Interviewer: An exposed phenylalanine on a helix marks this site on a bacterial tail assembly chaperone. The target sequence is: MSDNHLTADELLAGAQARYAVTIPAEIVQPGQATATARELVVQLQPITIGTFQLIMRAAKQDSSLIPLLLIKEALVEPSLSLEQVKRMHLGMVDFLIAHIREISGMTEKKSH

The binder is a nanobody, numbered sequentially, and starts as: EVQLVESGGGLVQAGGSLRLSCVASGITSGLWLMAWYRQPPGNERDWVATILRETTFYADSVKGRFTVSRDNAKNTLYLQMNSLEPEDTATYYCWDFDNNIWGQGTLVTVSS

Modelled complex:
Amino acid sequence: MSDNHLTADELLAGAQARYAVTIPAEIVQPGQATATARELVVQLQPITIGTFQLIMRAAKQDSSLIPLLLIKEALVEPSLSLEQVKRMHLGMVDFLIAHIREISGMTEKKSH
Amino acid sequence: EVQLVESGGGLVQAGGSLRLSCVASGITSGLWLMAWYRQPPGNERDWVATILRETTFYADSVKGRFTVSRDNAKNTLYLQMNSLEPEDTATYYCWDFDNNIWGQGTLVTVSS
Repeated sequence: MSDNHLTADELLAGAQARYAVTIPAEIVQPGQATATARELVVQLQPITIGTFQLIMRAAKQDSSLIPLLLIKEALVEPSLSLEQVKRMHLGMVDFLIAHIREISGMTEKKSH
Repeated sequence: EVQLVESGGGLVQAGGSLRLSCVASGITSGLWLMAWYRQPPGNERDWVATILRETTFYADSVKGRFTVSRDNAKNTLYLQMNSLEPEDTATYYCWDFDNNIWGQGTLVTVSS
């Protein structure tokens, strides 16, 4: 075994990494400007190429499912069903999608 | 306002080739995730191909025959369709994930 070579397990390890993401209180409870509003921490994992292919197949006739399936697959703690993800408010969906893009290495430079 | 305009459709003989274009105007961010869908006459809209940054994904029915690509300098998504079959007859639509918008479509008719 050589320490100078990248193994298949090492190459794939990033795909199984978990990323703690803090959800701000204003996203968790929009319009709840009280001292009881609190942040939540969730665990995300990156979307793999294989998982993305499965998502596109599952959403082949309904593109509106794509962001929901991305969240369902990336959110590992808490683990939610698709029906539960469908009940998220739009601010939460947008927040999670932005982070899923980042941890999956999909961030692009914004242009105007 | 973001707008997508498809072009390049037309009548082509089976075995032939076509290249479709989708020009995006008003884009405020880079073209992160875009896709082609198609709606055969009398059928539901089906996923064809996706480009996620530089990675491409294809429906099984078009793998090896279709190639999606884009030119970020021109904000243009392309679909190269080779070895066309009558079953490829459809209106082809371009879709952008971030803005959740569709173009008006371009008709491809493949005759025997």

How do they meet?

Designer: Binder L33, T50, L52 and F57 surround that phenylalanine, target F52. Nearby, binder F97 covers a hydrophobic patch and D98 pairs with target R101. Every structure and outcome here comes from computation, with nothing measured.

Interviewer: What's the verdict on W32→Y, T50→L and R53→W together?

Designer: Strongly unfavourable, in the prediction. In the parent sequence, W32 lies against target R101, M106 and E108, T50 meets target F52, and R53 hydrogen-bonds to the backbone of target T107. The mutant can't be placed reliably, and no single edit can be blamed.

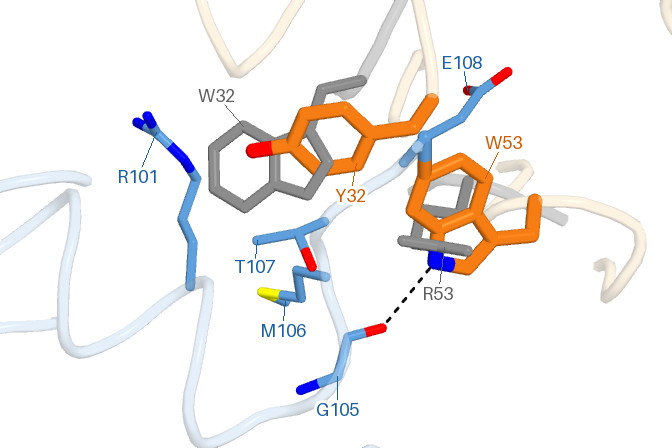
W32→Y and R53→W near target R101, M106, T107 and E108, with old side chains gray, new ones orange and target residues blue. Throughout, dashed lines are the polar contacts of just the one model drawn; the text goes by what most predictions agree on, which may be fewer bonds.

Interviewer: Rank T28→Q, L31→I and F97→Y, combined, against the parent sequence.

Designer: The parent is predicted to bind far more strongly. T28 and L31 have little contact to lose, but CDR3's F97 touches target I66, P67, L70 and I97. A hydroxyl might suit that greasy patch poorly, though the mutant's pose is too uncertain to tell.

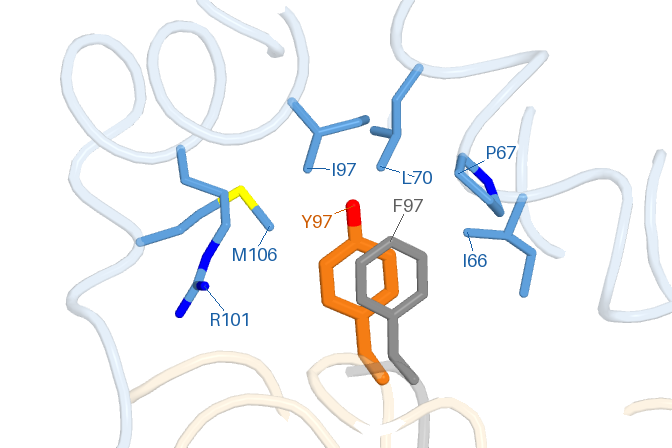
F97→Y beside target I66, P67, L70 and I97.

Interviewer: With T55→H, would you expect a stronger or weaker binder?

Designer: Stronger, as modelled. Both side chains at this CDR2 position rest on target I49, while binder W32 loses touch with target E108. The ring may cover I49 better, but the contacts don't establish why it helps. This mutant becomes the parent sequence.

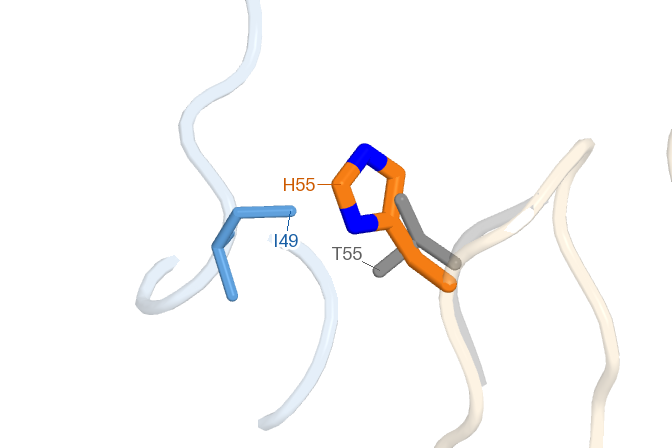
T55→H beside target I49.

Interviewer: What's the verdict on L33→W?

Designer: Much weaker predicted binding. In CDR1, leucine touches only target F52, while tryptophan also reaches I66, L70 and M106. Binder F97, however, loses target I66, L70 and I97. The two rings seem to compete for one patch, though that alone may not explain the drop.

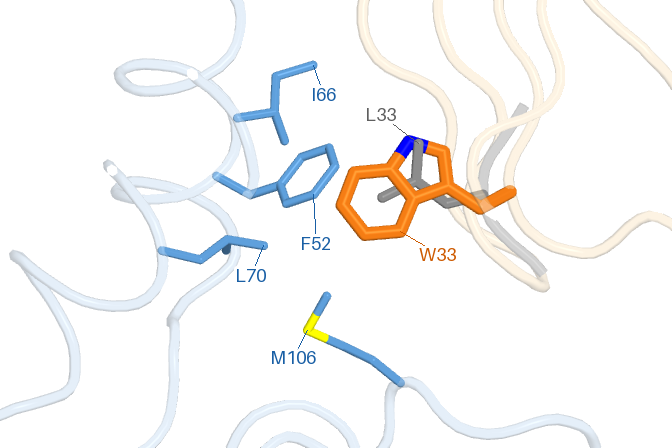
L33→W among target F52, I66, L70 and M106.

Interviewer: How does a mutant with G30→S, W32→Y and L33→W rank?

Designer: Below the parent in predicted binding. Position 30 only grazes target E108 either way. Y32 hydrogen-bonds to target R101 and gains T107 and E108, but gives up M106. W33 spreads out as before, while binder F97 loses target I66 and L70, and binder R53 slips off target M106.

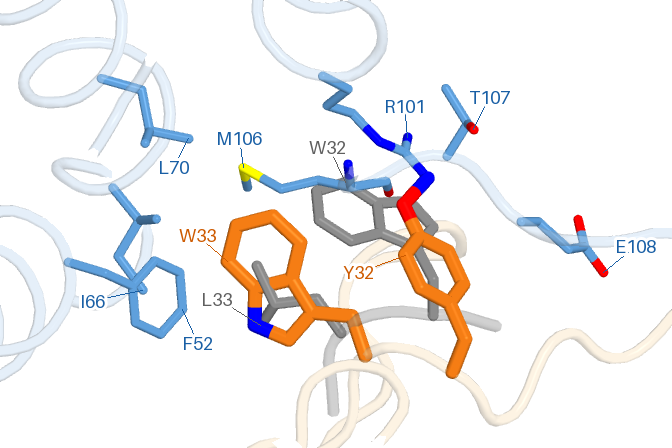
W32→Y and L33→W with target F52, I66, L70, R101 and M106.

Interviewer: Would F97→V make it stronger or weaker?

Designer: Far weaker, by prediction, with no dependable binding arrangement. Valine is hydrophobic too, but probably too short to span target I66, P67, L70 and I97 as phenylalanine does in this parent.

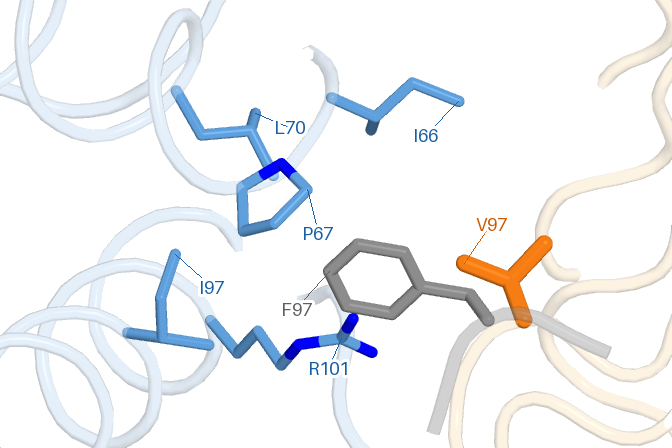
F97→V facing target I66, P67, L70 and I97.

Interviewer: Your verdict on R53→A?

Designer: Neutral: computed binding is about unchanged. This CDR2 arginine hydrogen-bonds to the backbone of target G105 and T107 and leans on M106, whereas alanine makes no lasting contact. Those bonds apparently add little, perhaps because water can satisfy the loop equally well. The parent keeps R53.

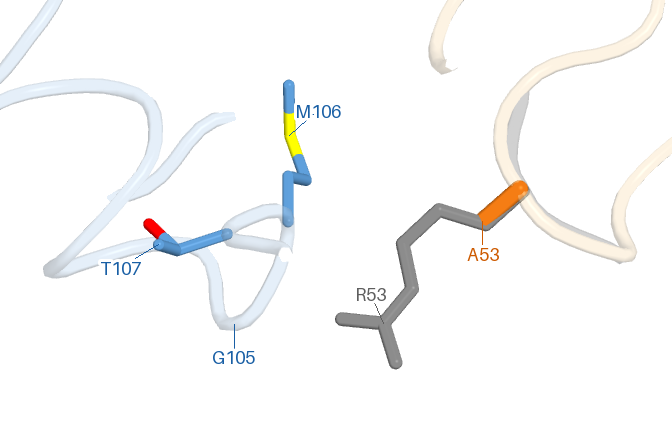
R53→A near target G105, M106 and T107.

Interviewer: Rank G30→S, L33→W and N99→R together against the parent.

Designer: The parent is predicted to be stronger. Position 30 still only brushes target E108, and neither residue at 99 engages the target. W33 adds target I66 and M106 to F52, but binder F97, R53 and E44 lose target L70, M106 and Q61, respectively.

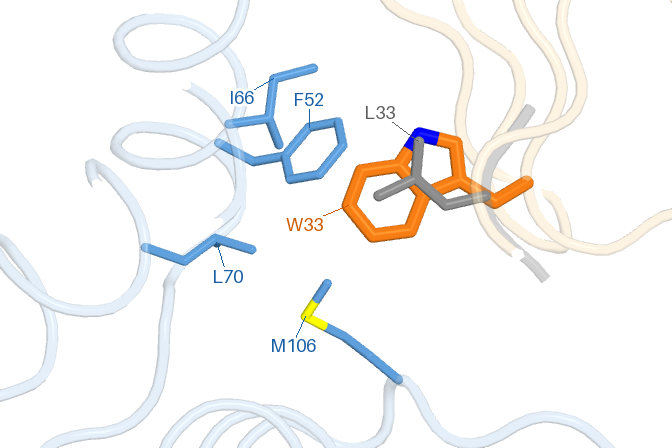
L33→W with target F52, I66, L70 and M106.

Interviewer: Stronger or weaker with L31→N?

Designer: Neither; the prediction is comparable. Leucine hardly reaches target E108 and asparagine holds nothing steadily, so this position seems peripheral. Binder R53 gains a hydrogen bond to target M106's backbone without evident benefit. The parent stays.

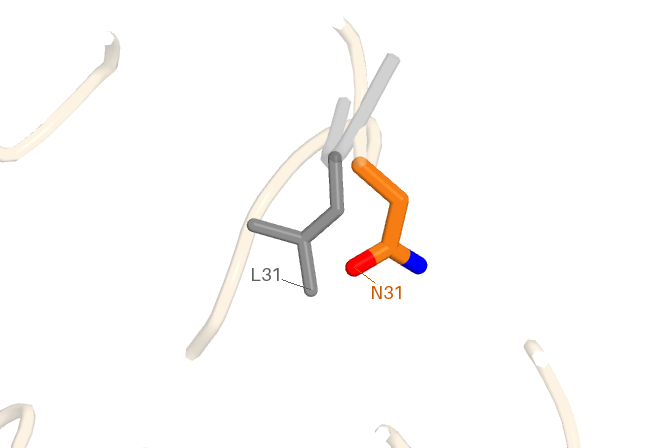
L31→N, with no target residue close enough to draw.

Interviewer: What's the verdict on W32→Y, L33→W and R53→G?

Designer: Favourable: predicted binding improves, and all three edits carry forward. Y32 keeps target M106 and trades R101 for T107 and E108. W33 extends from target F52 to I66, L70 and M106, as binder F97 withdraws from I66, P67 and L70. G53 drops arginine's loop contacts.

The same edits at 32 and 33 fare worse alongside S30 and R53. Glycine at 53 might give the rings room to settle, but no mutant isolates that effect.

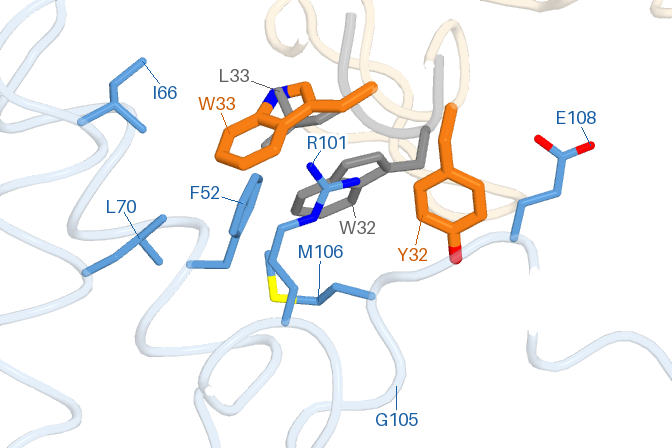
W32→Y and L33→W against target F52, I66, L70, M106 and E108.

Interviewer: How do Y32→H, H55→K and F57→L together rank against this new parent?

Designer: Far lower in predicted binding, with no trustworthy pose. The edits alter Y32 against target M106, T107 and E108, H55 on target I49, and F57 across target I49, F52 and Q53. Lost aromatic surface is a plausible cause, but their shares can't be separated.

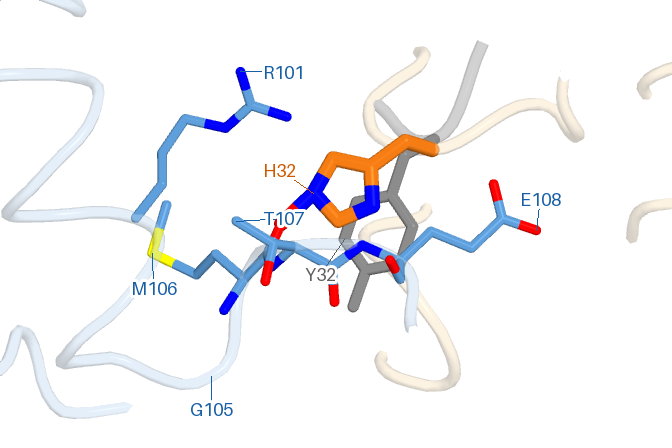
Y32→H near target M106, T107 and E108.

Interviewer: Would W33→E, T50→L and F97→Q give a stronger or weaker binder?

Designer: Much weaker, as computed, and the placement is uncertain. Glutamate puts a charge where W33 covers hydrophobic target residues, which is probably costly. But T50's contact with target F52 is also at stake, and F97, now only skimming the target, turns polar.

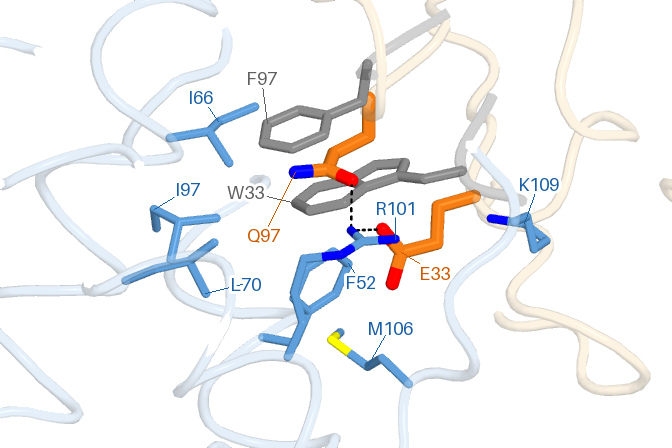
W33→E and F97→Q near target F52, I66, L70 and M106.

Interviewer: And the verdict on L52→I?

Designer: Very unfavourable in the model, which finds no convincing complex. Binder L52 fits against target F52 and M106. Isoleucine is the same size but branches nearer the backbone, so shape appears to matter here as well as hydrophobicity.

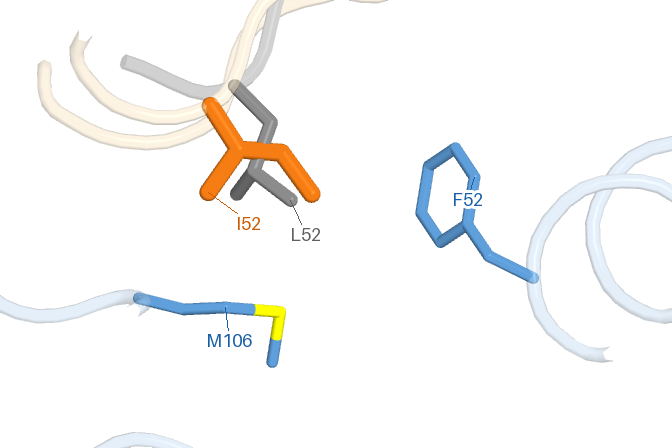
L52→I beside target F52 and M106.

Interviewer: Rank Y32→N, F97→R and D98→S, combined, against the parent.

Designer: The parent is far ahead in predicted strength, and the mutant has no reliable pose. Y32's ring against the target loop is gone, serine can't replace D98's salt bridge to target R101, and R97 could bring a like charge near that arginine. Any of these might contribute.

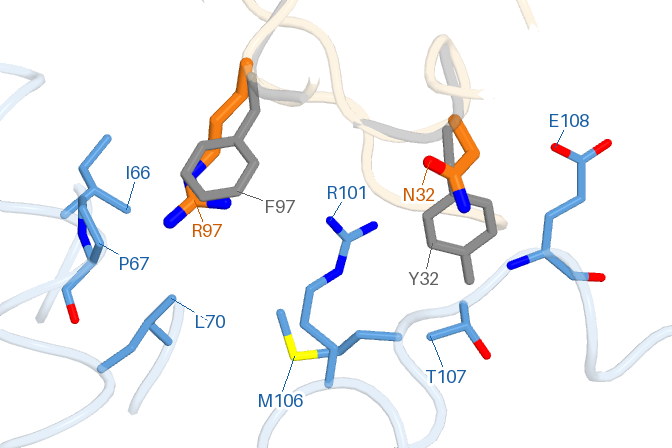
F97→R and Y32→N laid onto the parent's pose, near target I66, P67, R101 and M106.

Interviewer: Stronger or weaker with W33→L, F57→M and D98→Q?

Designer: Far weaker, the model suggests, without settling on an arrangement. The edits shrink W33 and remove F57's ring, both neighbours of target F52, and neutralise the partner of target R101. Their effects are entangled.

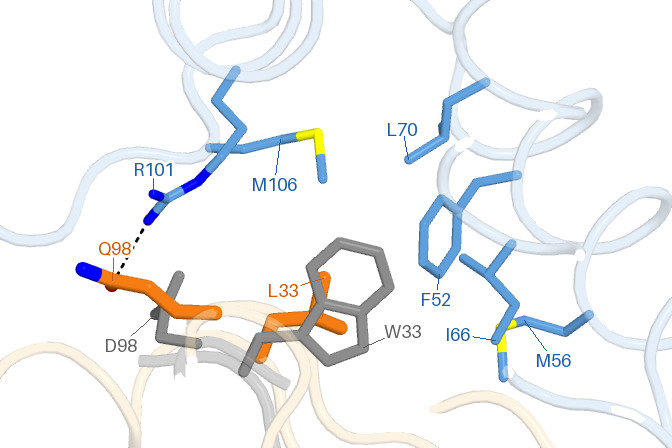
W33→L and D98→Q with target F52, I66, L70, R101 and M106.

Interviewer: What's the verdict on D98→Q alone?

Designer: A large predicted loss. Glutamine still hydrogen-bonds to target R101, but the salt bridge disappears. That suggests the negative charge matters, although glutamine's extra length may also count.

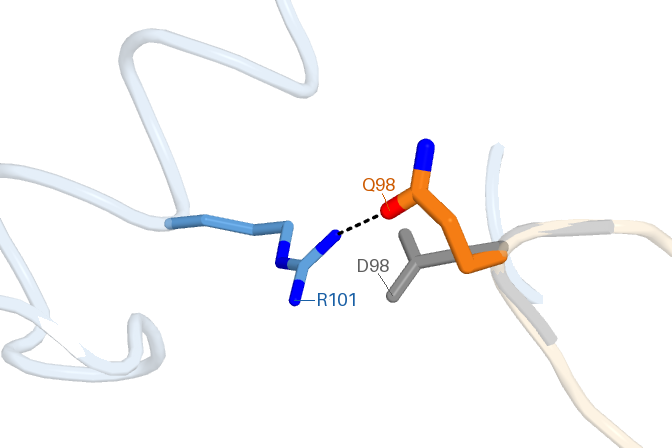
D98→Q beside target R101.

Interviewer: Which design comes out best overall?

Designer: The one carrying W32→Y, L33→W, R53→G and T55→H. It is predicted to bind far better than the start, with moderate confidence in the interface. Its sequence is: EVQLVESGGGLVQAGGSLRLSCVASGITSGLYWMAWYRQPPGNERDWVATILGEHTFYADSVKGRFTVSRDNAKNTLYLQMNSLEPEDTATYYCWDFDNNIWGQGTLVTVSS

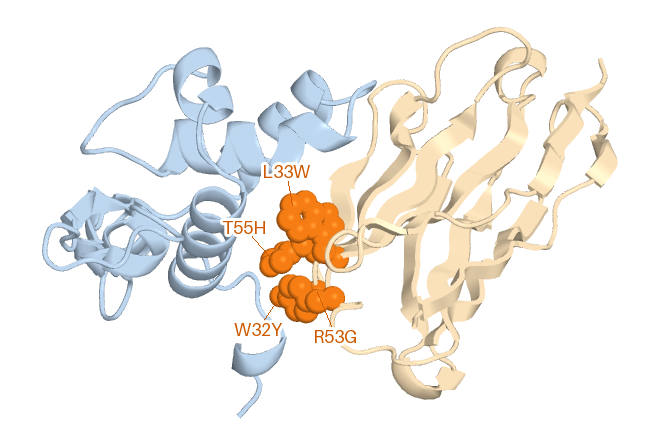
The final complex, target pale blue and binder pale orange, with side chains that differ from the start as orange spheres.

Interviewer: So what does this target want from a binder?

Designer: The predictions favor close hydrophobic cover of target F52 and M106, with leucine at binder position 52, histidine at 55 on target I49, and aspartate at 98 opposite target R101. They favor a large aromatic over target I66 and L70: F97 at first, or W33 when accompanied by Y32 and G53. Binder T50 and F57 also flank target F52, and framework W47 and D60 meet target K60 and R57, though none is tested alone.

Positions 31 and 53 look tolerant of the single edits tried. The predictions argue against isoleucine at 52, neutralising 98, shrinking F97 while it covers the patch, and adding W33 by itself.